Target, an adenylate cyclase from Actinoplanes (possibly a single domain of it): MQRIEVTEDGFTLTVVEEARYSVFGNEVYPRRTSVTEQPWDDIYRIRLTKVDWWPEEPPRICLEVDLTYGEYFEVTEDAEGFGEAVAEICRQVGVPVPDWTAVPDGGLEIL

Starting binder, a nanobody: DVQLQASGGGSVQAGGSLRLSCVASQNVSSFRLVGWYRQVPGSQRERVALIFNDRINYAGSVEGRFTISRDNAKNSIYLQMNNLKPEDSAVYYCRAYRKDDYWGQGTQVTVSS

Structure prediction before any mutation:
């Protein structure tokens, strides 16, 4: 499970890995929560892109965030808070929230 | 509280140039985002040119024709508009944003054929 939040300070990404159990009911991997924070000062570019992993399913929308050091991260539309995060990015940049059906194959630049 | 005053608009024939100015009551270097937006009546306000974290971003329709700049000593933001087209006609607003969101009152640009 992923969650994304956008604030005045930047981006907060939360990843929760659920506990795993053996066939005998023993816990093999504990539940883990990871939080990553990316300040606005590190953000280079923000785009909406389409990913088409499955030929019989509609493409998924991803938020691609490029960082100033050449790193990047991606968040799929399935993440908790995705819609609210895109809206907050657009509010801070001062652009309208885009129409998902209008996202071109090369992506749609928000910033 | 920050006050932004936009000026430099006017009427010009297609192919002409205008330079917009936006004077801030406080230091413009303290804002994460400064820039210019434009609006035609009945439409949403659209991005024209931004300075974000010292990087410049232009709308595709104005790239190569418009130049945004900032003069921190004069607390000013400028938009040099060259090779103007009738579709550039709009009210132009300057903006300064970090946590608080400040907008100028707008300056009208009218480009005639």
């Amino acid at each position: 499970m992923q969650r994304i939040e956008v604030t005045e300070d930047g981006f907060t990404l939360t990843v929760v890995e659920e506990a795993r159990y053996s066939v005998f009911g023993n816990e093999v991997y504990p539940r883990r929560t990871s939080v990553t924070e990316q300040p606005w000062d590190d953000i280079y570019r923000i785009r909406l892109t389409k990913v088409d992993w499955w030929p019989e399913e509609p493409p998924r929308i991803c938020l691609e965030v490029d960082l100033t050091y050449g790193e990047y991260f991606e968040v799929t539309e399935d993440a908790e808070g995705f819609g609210e995060a895109v809206a907050e990015i657009c509010r801070q940049v001062g652009v309208p929230v885009p129409d998902w059906t209008a996202v071109p194959d090369g992506g749609l630049e928000i910033l | 509280d920050v006050q932004l005053q936009a000026s430099g608009g006017g009427s010009v024939q297609a192919g002409g140039s205008l330079r917009l100015s936006c004077v801030a009551s406080q230091n413009v270097s303290s804002f994460r985002l400064v820039g210019w937006y434009r609006q035609v009546p009945g439409s949403q306000r659209e991005r024209v040119a931004l300075i974000f974290n010292d990087r410049i971003n232009y709308a595709g329709s104005v790239e190569g024709r418009f130049t945004i700049s900032r003069d921190n000593a004069k607390n000013s933001i400028y938009l040099q508009m060259n090779n103007l087209k009738p579709e550039d006609s709009a009210v132009y607003y300057c903006r300064a944003y970090r946590k608080d969101d400040y907008w100028g009152q707008g300056t009208q640009v009218t480009v005639s054929s």

Residues are numbered sequentially along each chain, without an antibody numbering scheme. The site took in three parts of the target: the loop residue E8 with the helix end at R91 to V93 and the loop after it, the stretch from W40 to Y44, and the strand from E109 to L111. At the start, the binder's CDR3 met the first, CDR2 met the second and L111, and CDR1 reached E8, W40, Q92 and V93. Framework residues added contacts along V93 to P96 and at I110.

All structures and effects here were computed, and none was measured by experiment. Each round was built on, and compared with, the best design so far, called the working design.

Round 1 made the substitutions F52Y and N53G in CDR2. The binder's F52 had rested against target W40 and L111, while N53 had hydrogen-bonded to the W40 backbone. Predicted stability was essentially unchanged, and the starting design stayed. Y52 kept the L111 contact and bonded to the backbone of target Y44, whereas G53 made no lasting contact. Elsewhere, binder R55 reached target T68 and binder L33 left target V93. Gains and losses may have cancelled.

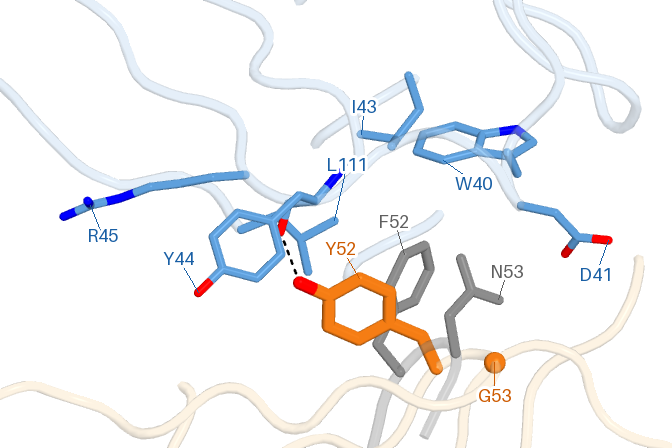
F52Y and N53G near target W40, Y44 and L111, with old side chains in gray, new ones in orange and target residues in blue. Dashes in these pictures mark polar contacts in a single prediction; the discussion ignores those that don't recur across predictions.

Round 2 paired R32H with F52Q. In CDR1, R32 had formed a salt bridge with target E8, lain against W40 and hydrogen-bonded to Q92; F52 had touched W40 and L111. The pair was predicted to destabilize the complex severely, and no reliable binding pose emerged. Histidine is shorter than arginine and mostly neutral, and glutamine is polar where the target offered nonpolar side chains, so either could have been responsible.

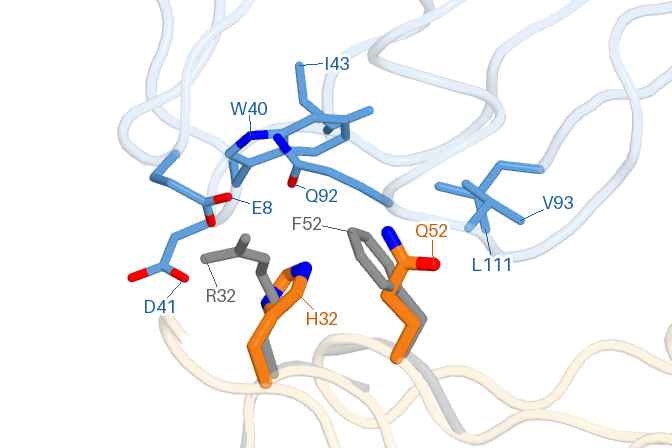
R32H and F52Q, overlaid on the earlier pose, near target E8, W40, Q92 and L111.

Round 3 tried L33M alone, at a CDR1 leucine that had packed against target V93. The variant was a far poorer predicted binder and could not be placed with confidence. That contact hardly explains the result, since round 1 had lost it harmlessly. Perhaps the branched leucine helped to shape its own loop.

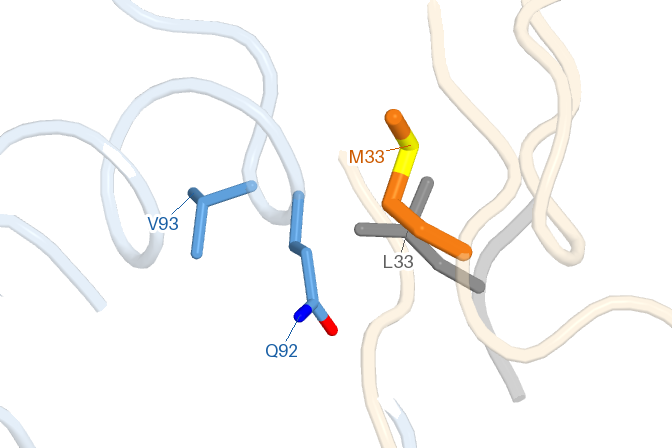
L33M beside target Q92 and V93.

In round 4, L50F accompanied N53D. The binder's L50 had only grazed target V93, and N53 had bonded to the W40 backbone. The prediction was a large destabilization, with no dependable pose. Phenylalanine may have been too bulky, or the new aspartate may have been repelled by target D41; the two effects could not be separated.

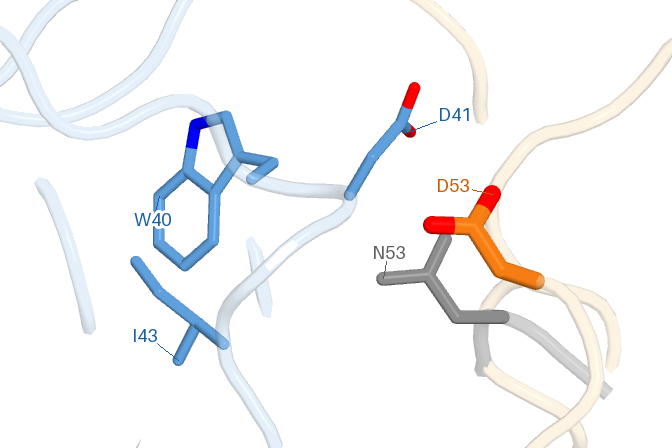
N53D near target W40, D41 and I43.

Round 5 combined F52L with R95T. F52 had lain against target W40 and L111, and R95, in CDR3, had hydrogen-bonded to the backbone of target R91, Q92 and V93. A much poorer predicted binder resulted, its position on the target uncertain. Backbone carbonyls exposed at the end of a helix suit a long, positive hydrogen-bond donor, and threonine probably could not reach them, although the change at 52 clouded the attribution.

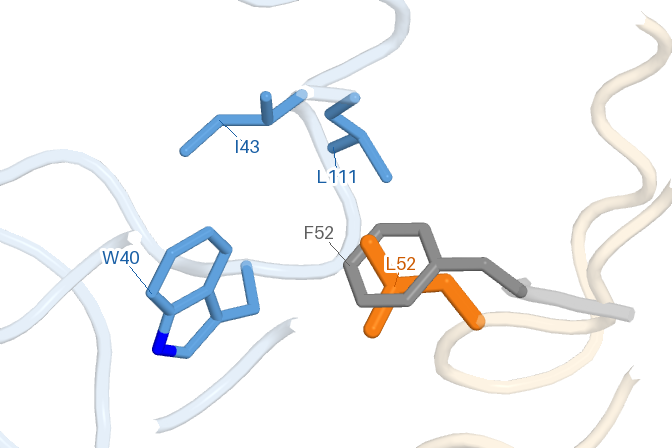
F52L among target W40, I43 and L111.

Round 6 changed CDR3 with Y97Q and K99Y. Y97 had hydrogen-bonded to target E8 and R91 and leaned on Q92, while K99 had touched E8. Together they were predicted to destabilize the complex greatly, leaving no trustworthy pose. The loss of the ring at 97, of a positive charge near the acidic E8, or of both was a plausible cause.

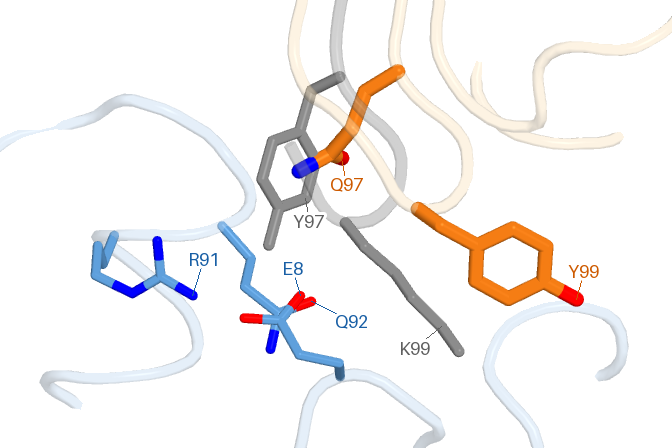
Y97Q and K99Y near target E8, R91 and Q92.

Round 7 brought F52L together with R55V. F52 had contacted target W40 and L111; R55 had bonded to the backbone of target I43 and rested on Y44. This pair was predicted to stabilize the complex, and it became the working design.

Both new side chains touched the target only lightly, L52 at W40, I43 and L111, and V55 at D41, Y44 and T68. In the framework, binder R45 gained a hydrogen bond to the backbone of target G94, and binder R47 traded its bond to target I110 for a salt bridge with E109 and packing on L111. Binder L33 loosened from target V93, and N53 lost its bond to target W40. The smaller side chains may have let the nanobody settle differently. Since L52 was acceptable here, R95T became the likelier culprit in round 5.

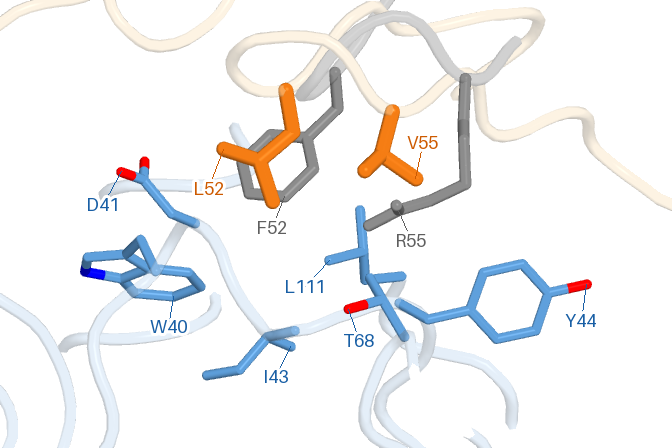
F52L and R55V near target W40, D41, I43, Y44, T68 and L111.

Round 8 introduced L33S and R95W. L33 now just brushed target Q92 and V93, while R95 still bonded to the backbone from R91 to V93. The variant was a far poorer predicted binder, with no convincing pose. Tryptophan lacks arginine's charge and its fan of hydrogen-bond donors, but position 33 had already proved sensitive, so both remained suspects.

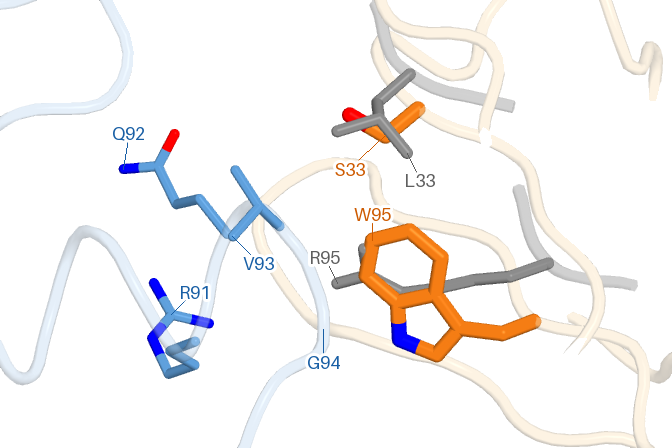
L33S and R95W beside target R91 to G94.

Round 9 tested Y58H, at a CDR2 position with no persistent target contact. Predicted binding stayed about level, and the substitution was not kept. The histidine made no steady contact either, which probably accounted for the indifference.

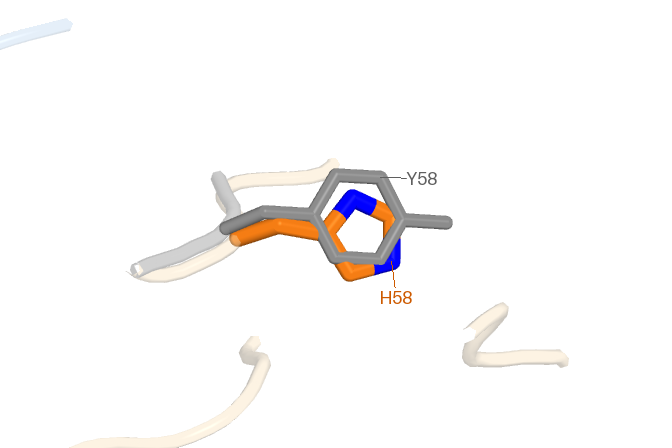
Y58H, with no target residue close enough to be drawn.

In round 10, L33M was joined by V55G. L33 had been in faint contact with target Q92 and V93, and V55 with D41, Y44 and T68. The complex was predicted to be strongly destabilized, and its geometry was uncertain. L33M had done as much by itself in round 3, so little could be concluded about glycine at 55.

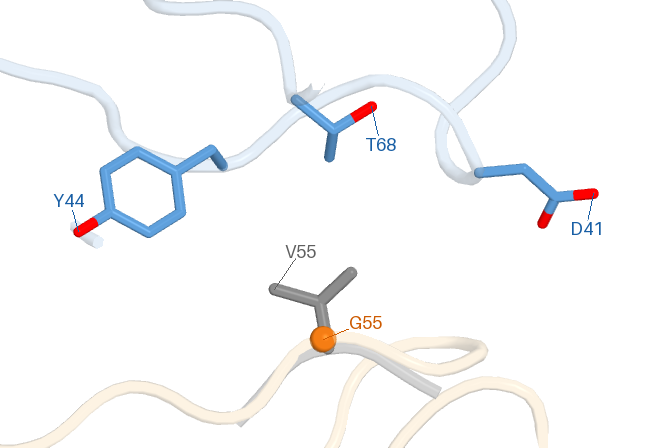
V55G, overlaid on the earlier pose, near target D41, Y44 and T68.

Round 11 made N53Y and V55R, the latter restoring the original arginine. N53 by then hydrogen-bonded to target D41, and V55 skimmed D41, Y44 and T68. The result was a better predicted binder, and both substitutions entered the working design.

Y53 packed against target W40 and D41. R55 formed a salt bridge with D41, touched T68 and bonded to the backbone of W40, D41 and I43, a richer engagement than it had at the start. Binder R32 also gained a bond to the backbone of target E8. Against this, binder N57 lost a bond to the backbone of target L111, and binder D54 came close to the like-charged target D41. Arginine probably suited this acidic, carbonyl-rich stretch better with L52 and Y53 nearby, though neither substitution was tested alone.

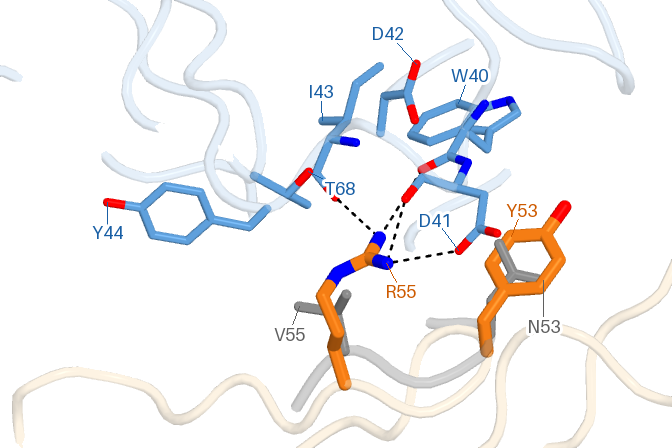
N53Y and V55R near target W40, D41, I43 and T68.

Round 12 examined R32I. The arginine had held target E8 by both side chain and backbone, besides contacting W40 and Q92. This substitution was predicted to destabilize the complex heavily, and no pose could be trusted. Isoleucine can form neither a salt bridge nor side-chain hydrogen bonds, which suggested that the charge and reach of R32 mattered.

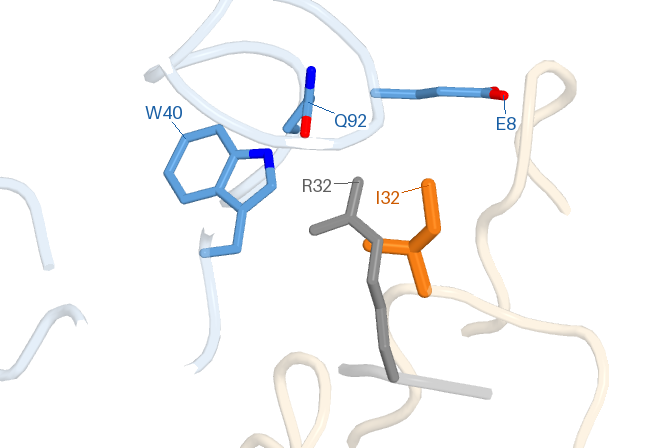
R32I near target E8, W40 and Q92.

Round 13 turned to Y97I. The tyrosine had hydrogen-bonded to target E8 and R91 while lying against E8 and Q92. Isoleucine gave a much poorer predicted binder that lacked a well-defined pose. The position apparently needed more than nonpolar bulk, most likely a flat ring carrying a hydroxyl.

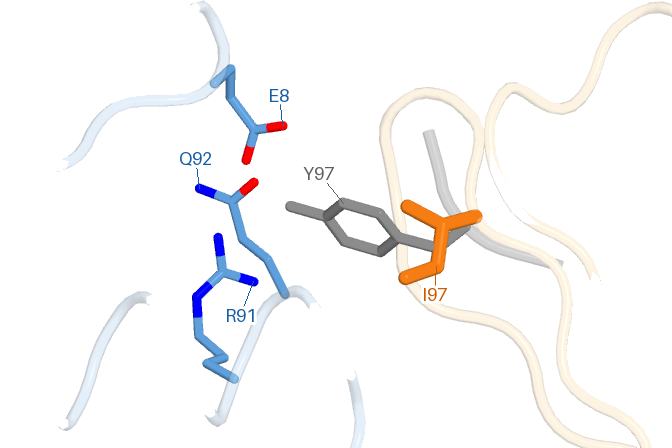
Y97I, overlaid on the earlier pose, near target E8, R91 and Q92.

Round 14 made N57M, where the CDR2 asparagine had rested against target L111. A large destabilization was predicted, again without a reliable pose. The contacts did not explain this, as methionine would ordinarily suit a neighbouring leucine. It may simply have been too long.

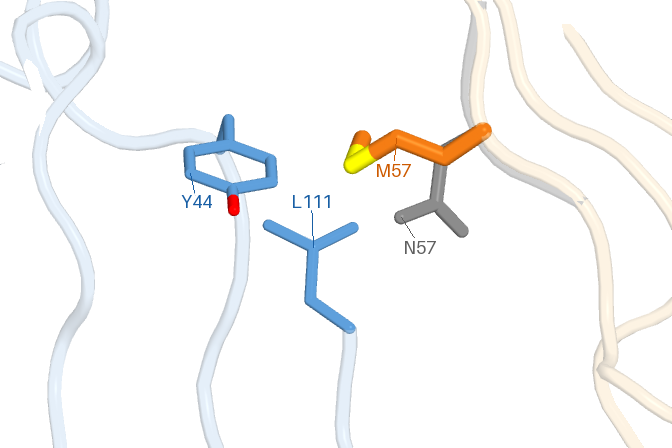
N57M, overlaid on the earlier pose, near target Y44 and L111.

Round 15 reversed a charge in CDR3 with R98E, at a residue that had no steady hold on the target. The substitution was predicted to stabilize the complex and was carried forward. E98 made no lasting contact either, so any benefit was presumably indirect, perhaps through the loop's conformation or its balance of charge.

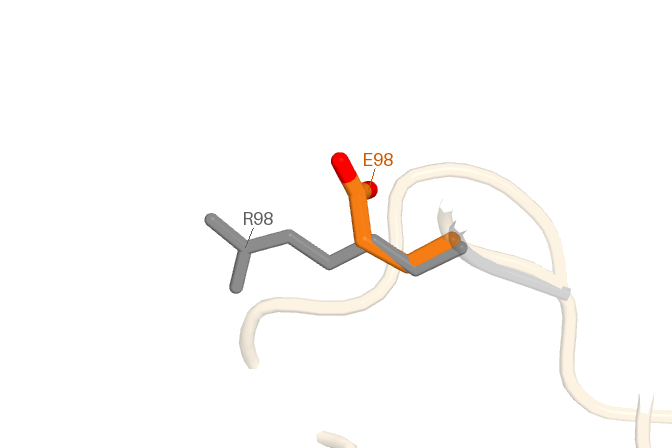
R98E, with no target residue near enough to appear.

Round 16 coupled R32N with Y97R. R32 had engaged target E8, W40 and Q92, and Y97 had engaged E8, R91 and Q92. The variant was a far poorer predicted binder and could not be confidently positioned. Asparagine was probably too short and lacked the charge for E8, while arginine at 97 might have been repelled by target R91. Either could have sufficed.

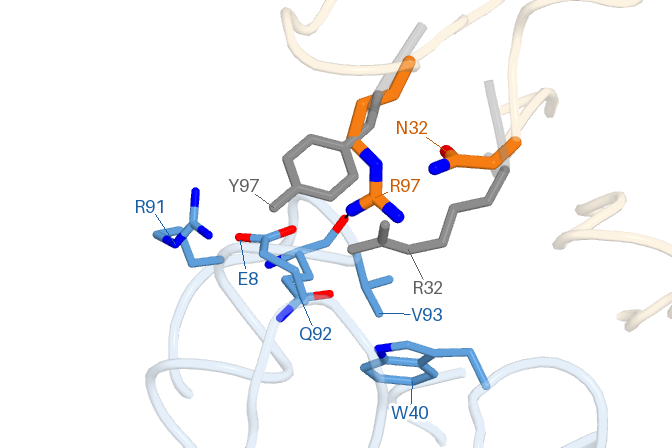
R32N and Y97R near target E8, W40, R91 and Q92.

Round 17 applied R95Y and Y97V. R95 had bonded to the target backbone from R91 to V93, and Y97 to target E8 and R91. These changes were predicted to destabilize the complex sharply, with no credible pose remaining. Valine at 97 resembled the isoleucine of round 13 and might alone explain the loss, although tyrosine was also unlikely to reproduce the bonds of R95.

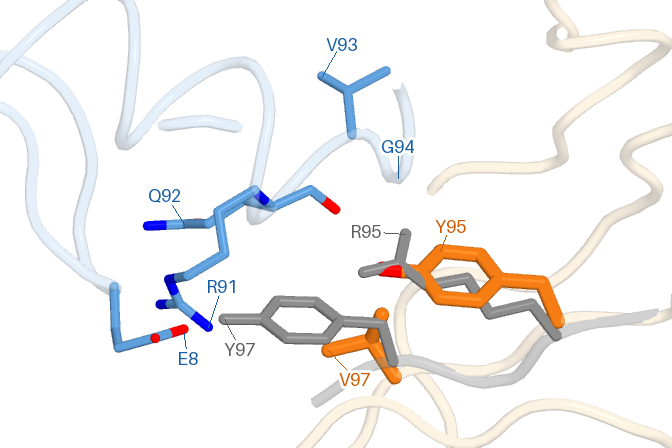
R95Y and Y97V, overlaid on the earlier pose, near target E8, R91, Q92 and V93.

The best design overall came from round 15. It differed from the start by F52L, N53Y and R98E, and it was a far better predicted binder, with a confidently modelled interface.

Final binder: DVQLQASGGGSVQAGGSLRLSCVASQNVSSFRLVGWYRQVPGSQRERVALILYDRINYAGSVEGRFTISRDNAKNSIYLQMNNLKPEDSAVYYCRAYEKDDYWGQGTQVTVSS

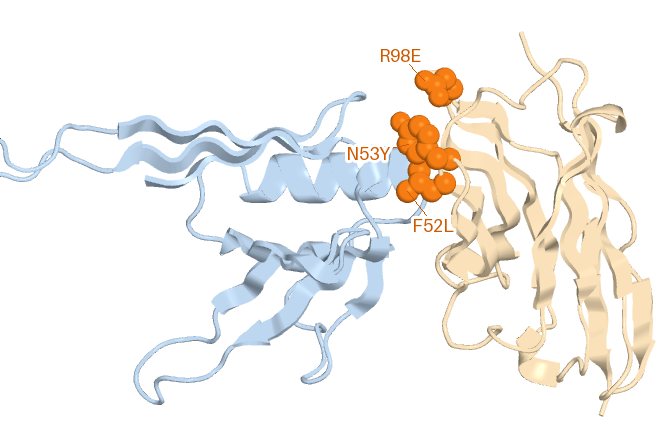
The whole final complex, with the target in pale blue, the binder in pale orange and the side chains that differ from the start as orange spheres.

The predictions favored a binder that met this target's acidic side chains and exposed backbone with arginines, and its flatter surfaces with tyrosines. Around target E8 and R91 to V93, that meant a long, positive R32 and a hydroxyl-bearing ring at Y97, each supported by a single substitution, together with R95 at the helix end, which was only ever changed alongside another residue. At target W40 to I43, the favored combination was a modest nonpolar L52, an aromatic Y53 and R55 paired with target D41. Framework residues Y37, Q44, R45 and R47 completed the modelled interface along target V93 to P96, E109 and L111, but were never varied.

The predictions argued against replacing binder R32, R95 or Y97, and against methionine in place of L33 or N57, however modest the contacts of those last two looked. Away from the interface, they accepted histidine at binder position 58 and preferred glutamate to arginine at 98.